# Reshaping a nanobody against RaiA

The surface covered by this nanobody spanned several strands, the helix beside them, and a helical stretch and tail near the target's C-terminus. The target was the ribosome-associated translation inhibitor RaiA from the Patescibacteria group.

Target sequence: MRNLKIQGINMEVTPAIDQHFREKLNVLDKYIDQSDESVECNARVSKETGRAGDMFKAEVSLHTAGKNFGAVAENADMYVAIDDVKEAVERKIISYKDKKRSIFKRGASKAKDLLRGFKKF

Starting nanobody: QVQLVESGGGSVQAGGSLRLSCAASGQFSLIDYMGWFRQAPGKEREGVAALDLIFGPTYYADSVKGRFTVSLDNAKNTVYLQMNSLKPEDTALYYCAAALEIVGPGKRIVTYYYWGQGTQVTVSA

Every structure and binding outcome here was predicted, not measured. Each variant was built on the best design so far, called the baseline. Residues are numbered sequentially along each chain, not by an antibody scheme.

## 1. Val103Tyr and Gly104Lys

Changing two CDR3 neighbours, Val103Tyr and Gly104Lys, made the modelled interaction much weaker. Tyrosine kept valine's backbone hydrogen bonds to target Val72 and Glu74 but touched Ala88 instead of Asp84. Lysine gained a salt bridge to target Glu74, while binder Glu101 and Arg108 lost contact with target Arg91. Neither change could be blamed alone.

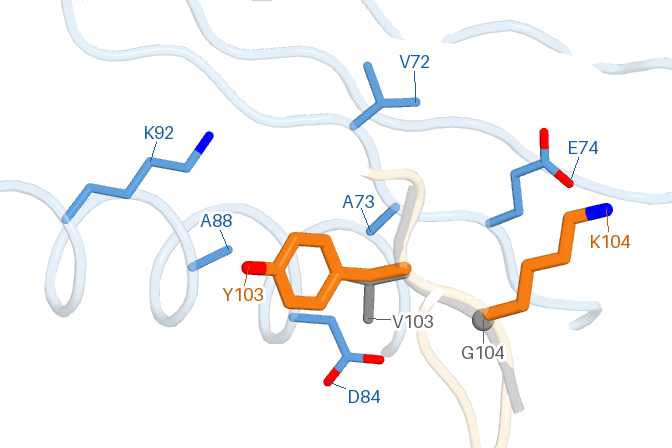
Val103Tyr and Gly104Lys near target Val72, Glu74, Asp84 and Ala88, with old side chains gray, new ones orange and target residues blue. Each close-up shows one of several predicted models, with close polar atoms joined by dashes; some don't hold up in repeat predictions, and the text doesn't count them.

## 2. Val110Ala

With Val110Ala in CDR3, the modelled interaction got weaker. Alanine still touched target Phe118, though it probably offered that ring less hydrophobic surface. Binder Glu101 also lost its salt bridge to target Lys92.

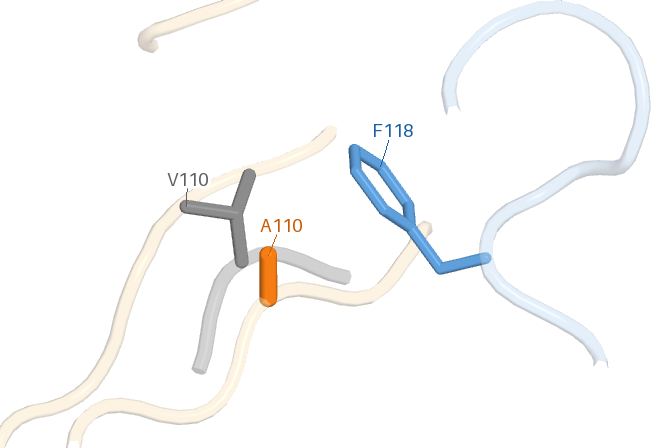
Val110Ala beside target Phe118.

## 3. Ser29Gln and Val103Tyr

Combining Ser29Gln in CDR1 with Val103Tyr greatly weakened the predicted interaction. Serine had hydrogen-bonded to target Ser61, and valine had paired with a target strand. The variant could not be placed reliably, so its contacts were unknown.

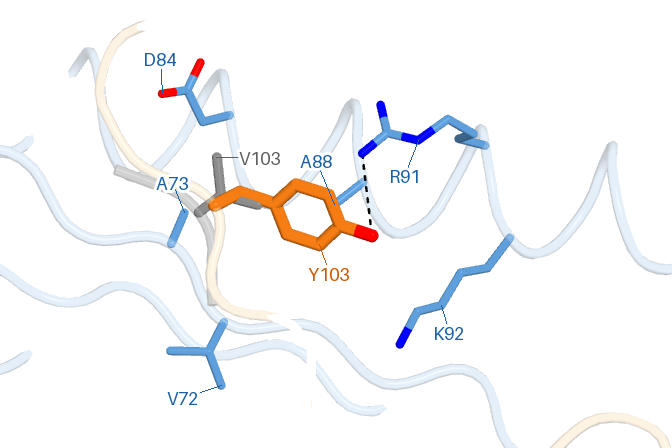
Val103Tyr with target Val72, Ala73, Asp84 and Ala88.

## 4. Ser29Asp and Pro105Tyr

Ser29Asp and Pro105Tyr together made the modelled interaction stronger. Aspartate kept the hydrogen bond to target Ser61 and added a backbone hydrogen bond with Asn68. In CDR3, proline had only grazed the target, whereas tyrosine lay against Asn75 and hydrogen-bonded to the backbone of Ala76. These gains apparently outweighed binder Glu101 losing its salt bridge to target Lys92. Both changes entered the baseline.

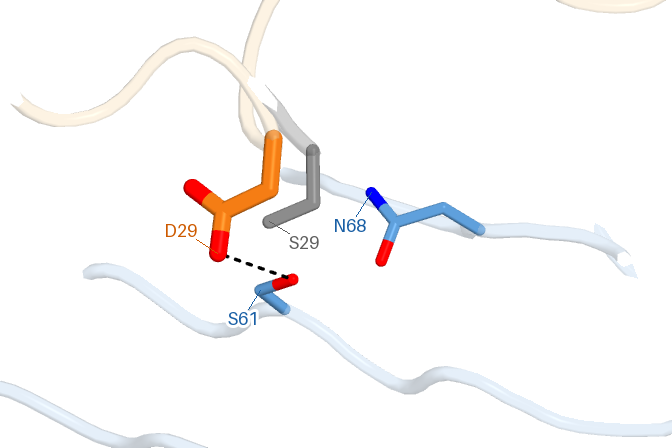
Ser29Asp beside target Ser61 and Asn68.

## 5. Asp52Gly and Tyr105Phe

Asp52Gly in CDR2, paired with Tyr105Phe, weakened the modelled interaction. Glycine gave up a salt bridge to target Lys110. Phenylalanine touched target Met55 and Asn75 but, lacking a hydroxyl, made no hydrogen bond to Ala76. Either polar loss could have mattered, as could the reduced packing around target Phe118.

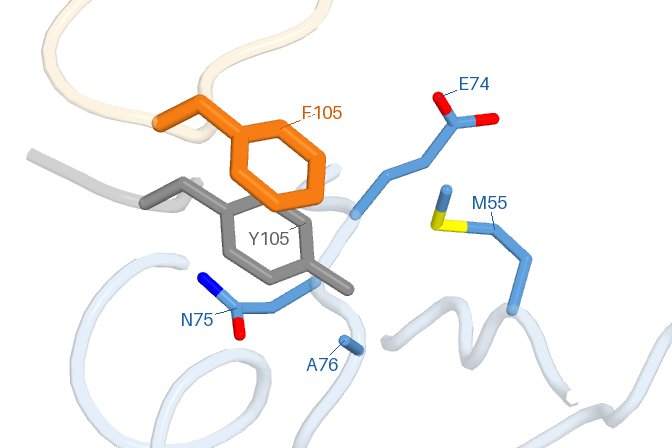
Tyr105Phe among target Met55, Glu74, Asn75 and Ala76.

## 6. Phe55Trp and Pro57Gln

Two CDR2 changes, Phe55Trp and Pro57Gln, left the predicted interaction about the same. Tryptophan rested on target Tyr96 and Lys99 as phenylalanine had, and neither residue at binder position 57 made a lasting contact. The larger ring seemed to add little, and neither change was kept.

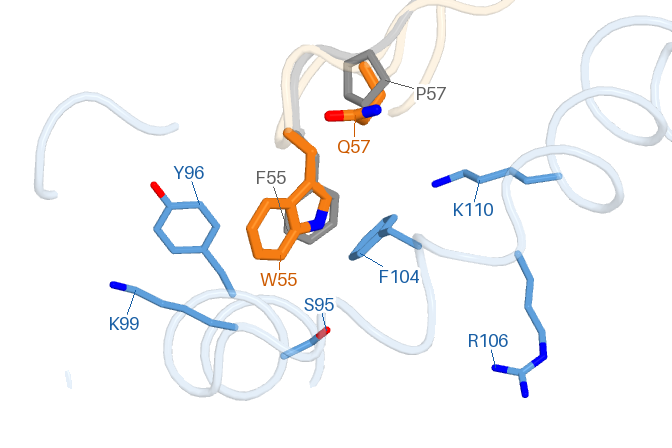
Phe55Trp and Pro57Gln with target Ser95, Tyr96, Lys99 and Lys110.

## 7. Val103Tyr

On its own, Val103Tyr made the modelled interaction much weaker. The baseline valine sat against target Ala73, Asp84 and Ala88 while its backbone paired with the strand. With tyrosine, no dependable arrangement emerged. All three variants carrying this change fared badly, suggesting that the space between strand and helix suited a compact side chain.

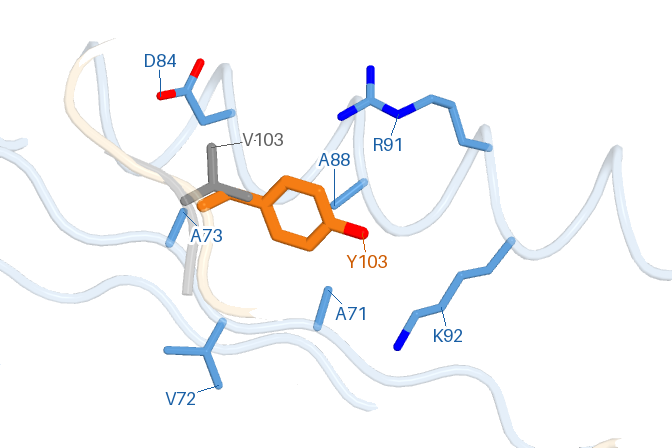
Val103Tyr amid target Val72, Ala73, Asp84 and Ala88.

## 8. Phe55Ile

After Phe55Ile, the modelled interaction got stronger. Isoleucine stayed against target Lys99 and touched Ser95 in place of Tyr96. Since tryptophan had brought no gain in its paired variant, a smaller, branched hydrophobic group may have fitted this helix better than a ring. Ile55 joined the baseline.

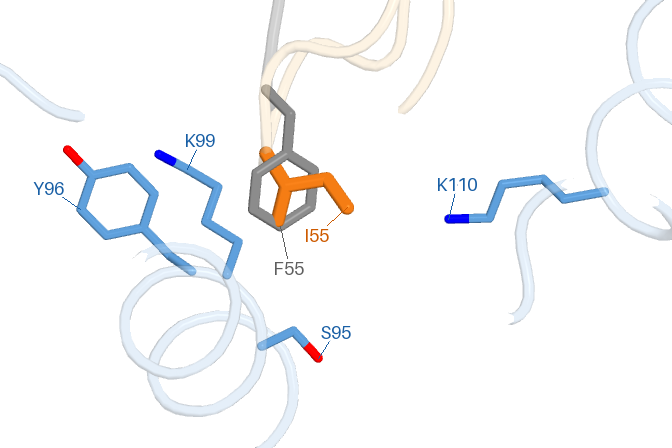
Phe55Ile beside target Ser95, Tyr96 and Lys99.

## 9. Asp29Asn and Ile102Val

Asp29Asn with Ile102Val gave a weaker predicted interaction. Asparagine still touched target Asn68 but lost the hydrogen bond to Ser61, for which a charged carboxylate may have been the better acceptor. Valine retained isoleucine's contacts with target Val72 and Glu74, although its smaller size could also have contributed.

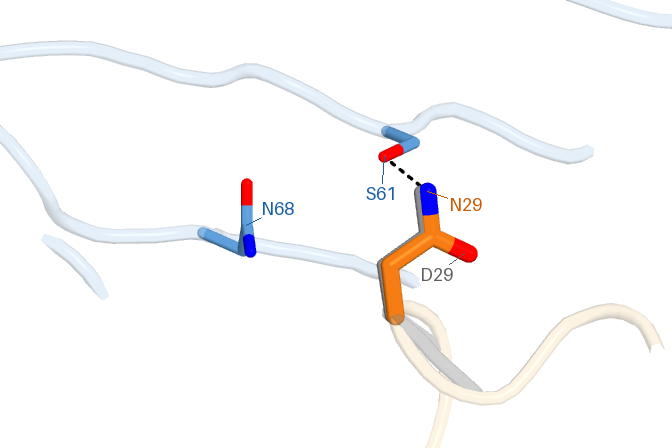
Asp29Asn next to target Ser61 and Asn68.

## 10. Tyr112Ser

The CDR3 change Tyr112Ser sharply weakened the modelled interaction. Tyrosine had nestled against target Leu114, Gly117 and Phe118 and hydrogen-bonded to the Leu114 backbone. Serine, presumably too short to reach, held none of these contacts. The nanobody shifted, and its framework residue Gly47 lost a backbone hydrogen bond to target Leu115.

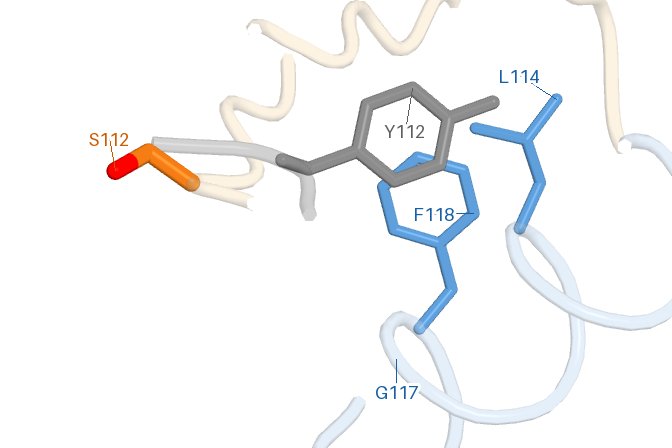
Tyr112Ser with target Leu114, Gly117 and Phe118.

## 11. Tyr33Glu

With Tyr33Glu in CDR1, the predicted interaction became far weaker. The ring had covered target Lys110, Leu114 and Phe118, while glutamate only brushed Leu114. A charged group was probably a poor match for this largely nonpolar patch. The binder moved, and its Phe37 and Ala50 also lost contacts.

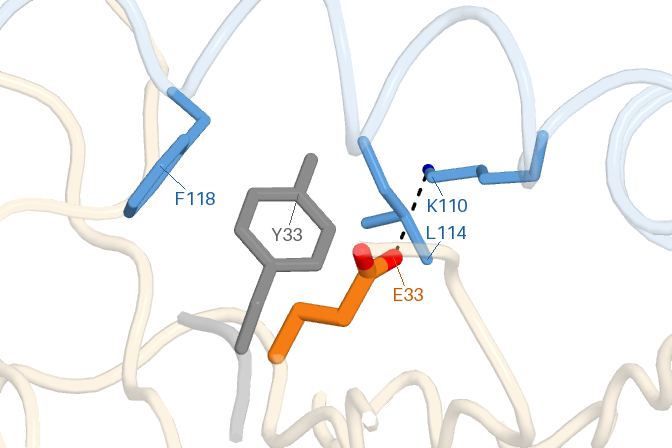
Tyr33Glu near target Lys110, Leu114 and Phe118.

## 12. Arg108Pro and Thr111Lys

Introducing Arg108Pro and Thr111Lys into CDR3 left the modelled interaction much weaker. Proline lost arginine's packing against target Arg91, and lysine, like threonine, hardly reached the target. The binder shifted, losing CDR1 hydrogen bonds to target Glu59 and Ser61. Proline may have distorted the loop, but the two effects were not separated.

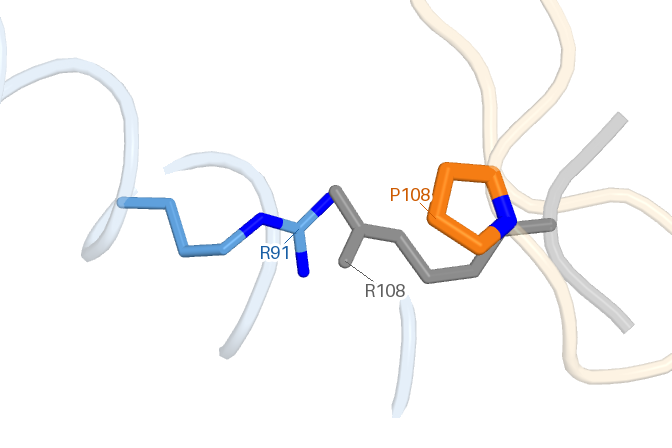
Arg108Pro beside target Arg91.

## 13. Leu30Val and Leu53Phe

Leu30Val in CDR1 and Leu53Phe in CDR2 together weakened the predicted interaction. Valine kept target Gly70 and Val72, exchanged Glu59 for Ala71 and gained a backbone hydrogen bond with Lys92. Binder position 53 retained its backbone bond to target Lys67. The contacts did not clearly explain the result.

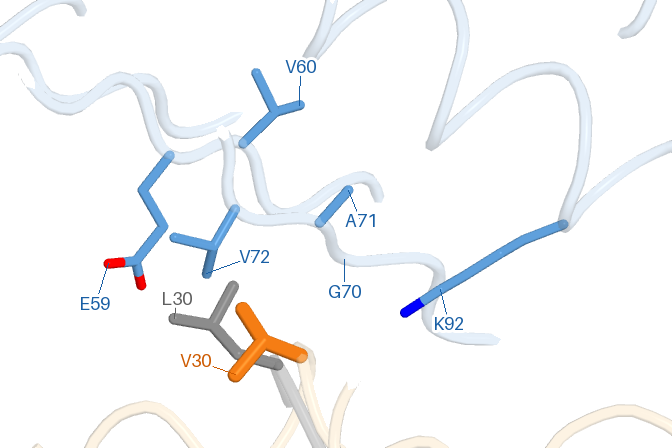
Leu30Val among target Glu59, Gly70, Ala71, Val72 and Lys92.

## 14. Arg108Leu

Arg108Leu made the modelled interaction weaker. Arginine had lain against target Arg91 despite their shared positive charge, and leucine touched target Ile103 instead. Binder Leu100 and Tyr112 also lost packing against target Val72 and Leu114, respectively. Arginines can stack, and this pair may have helped position CDR3, which would also fit the proline variant.

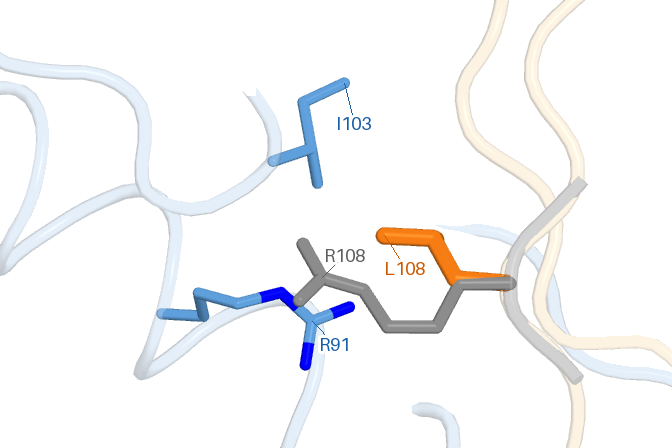
Arg108Leu with target Arg91 and Ile103.

## 15. Tyr59Arg

The CDR2 change Tyr59Arg produced a weaker predicted interaction. Tyrosine had spanned target Lys110, Ala111 and Leu114, but arginine touched only Ala111. Binder Tyr33 and Asp52 lost their hold on target Lys110 too, perhaps because the new positive charge pushed that lysine away.

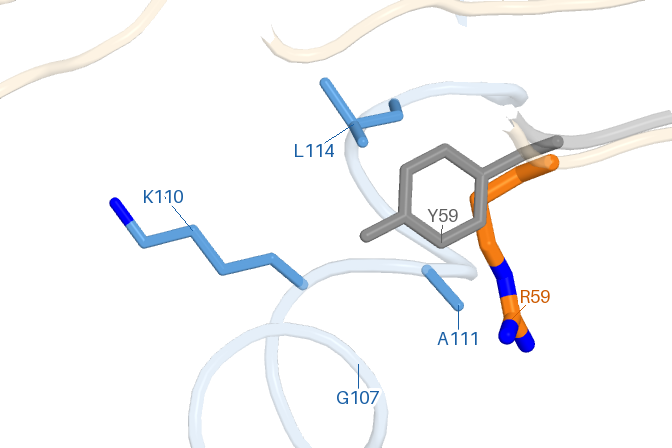
Tyr59Arg near target Lys110, Ala111 and Leu114.

## 16. Asp32Ser and Thr111Asp

With Asp32Ser in CDR1 and Thr111Asp in CDR3, the modelled interaction got much weaker. Serine reduced a salt bridge with target Lys92 to a hydrogen bond, and the new aspartate found no stable partner. The binder shifted, losing framework contacts with target Leu115 and Gly117. Both variants altering binder Thr111 moved the nanobody, but each carried a second change, leaving its role uncertain.

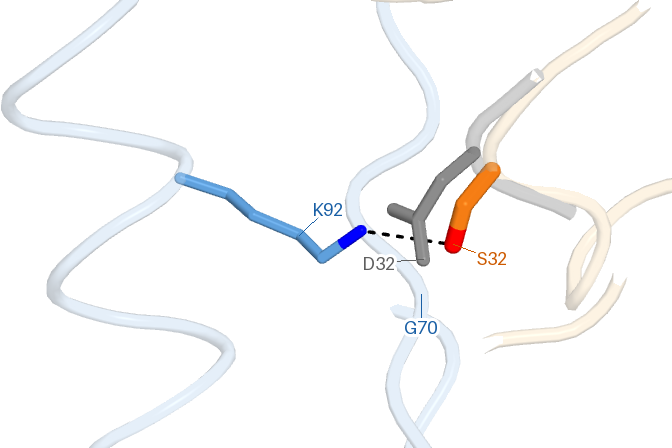
Asp32Ser with target Gly70 and Lys92.

## What RaiA wants from a binder

The best design was variant 8, carrying Ser29Asp, Phe55Ile and Pro105Tyr. Its interface was confidently predicted, and its modelled interaction was much stronger than the starting nanobody's.

Final sequence: QVQLVESGGGSVQAGGSLRLSCAASGQFDLIDYMGWFRQAPGKEREGVAALDLIIGPTYYADSVKGRFTVSLDNAKNTVYLQMNSLKPEDTALYYCAAALEIVGYGKRIVTYYYWGQGTQVTVSA

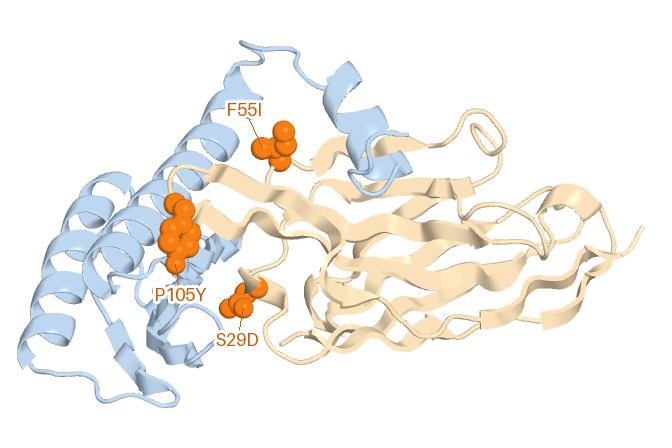
The final complex, with the target pale blue, the binder pale orange and the changed side chains as orange spheres.

Around target Lys110, Leu114 and Phe118, the predictions favored broad hydrophobic cover from binder tyrosines 33, 59 and 112, supported by Val110. Along the strands, they favored compact Val103 with its backbone paired to the target, plus the hydrogen-bonding combination of Asp29 and Tyr105. Against target Ser95 and Lys99, they preferred isoleucine at binder position 55 to an aromatic ring.

The predictions also supported keeping binder Asp32 and Asp52 opposite target Lys92 and Lys110, although that evidence came from paired changes. They argued against a bulky ring at binder position 103, short or charged replacements for the three tyrosines at the C-terminal patch, and removing binder Arg108 merely because it sat near another positive charge.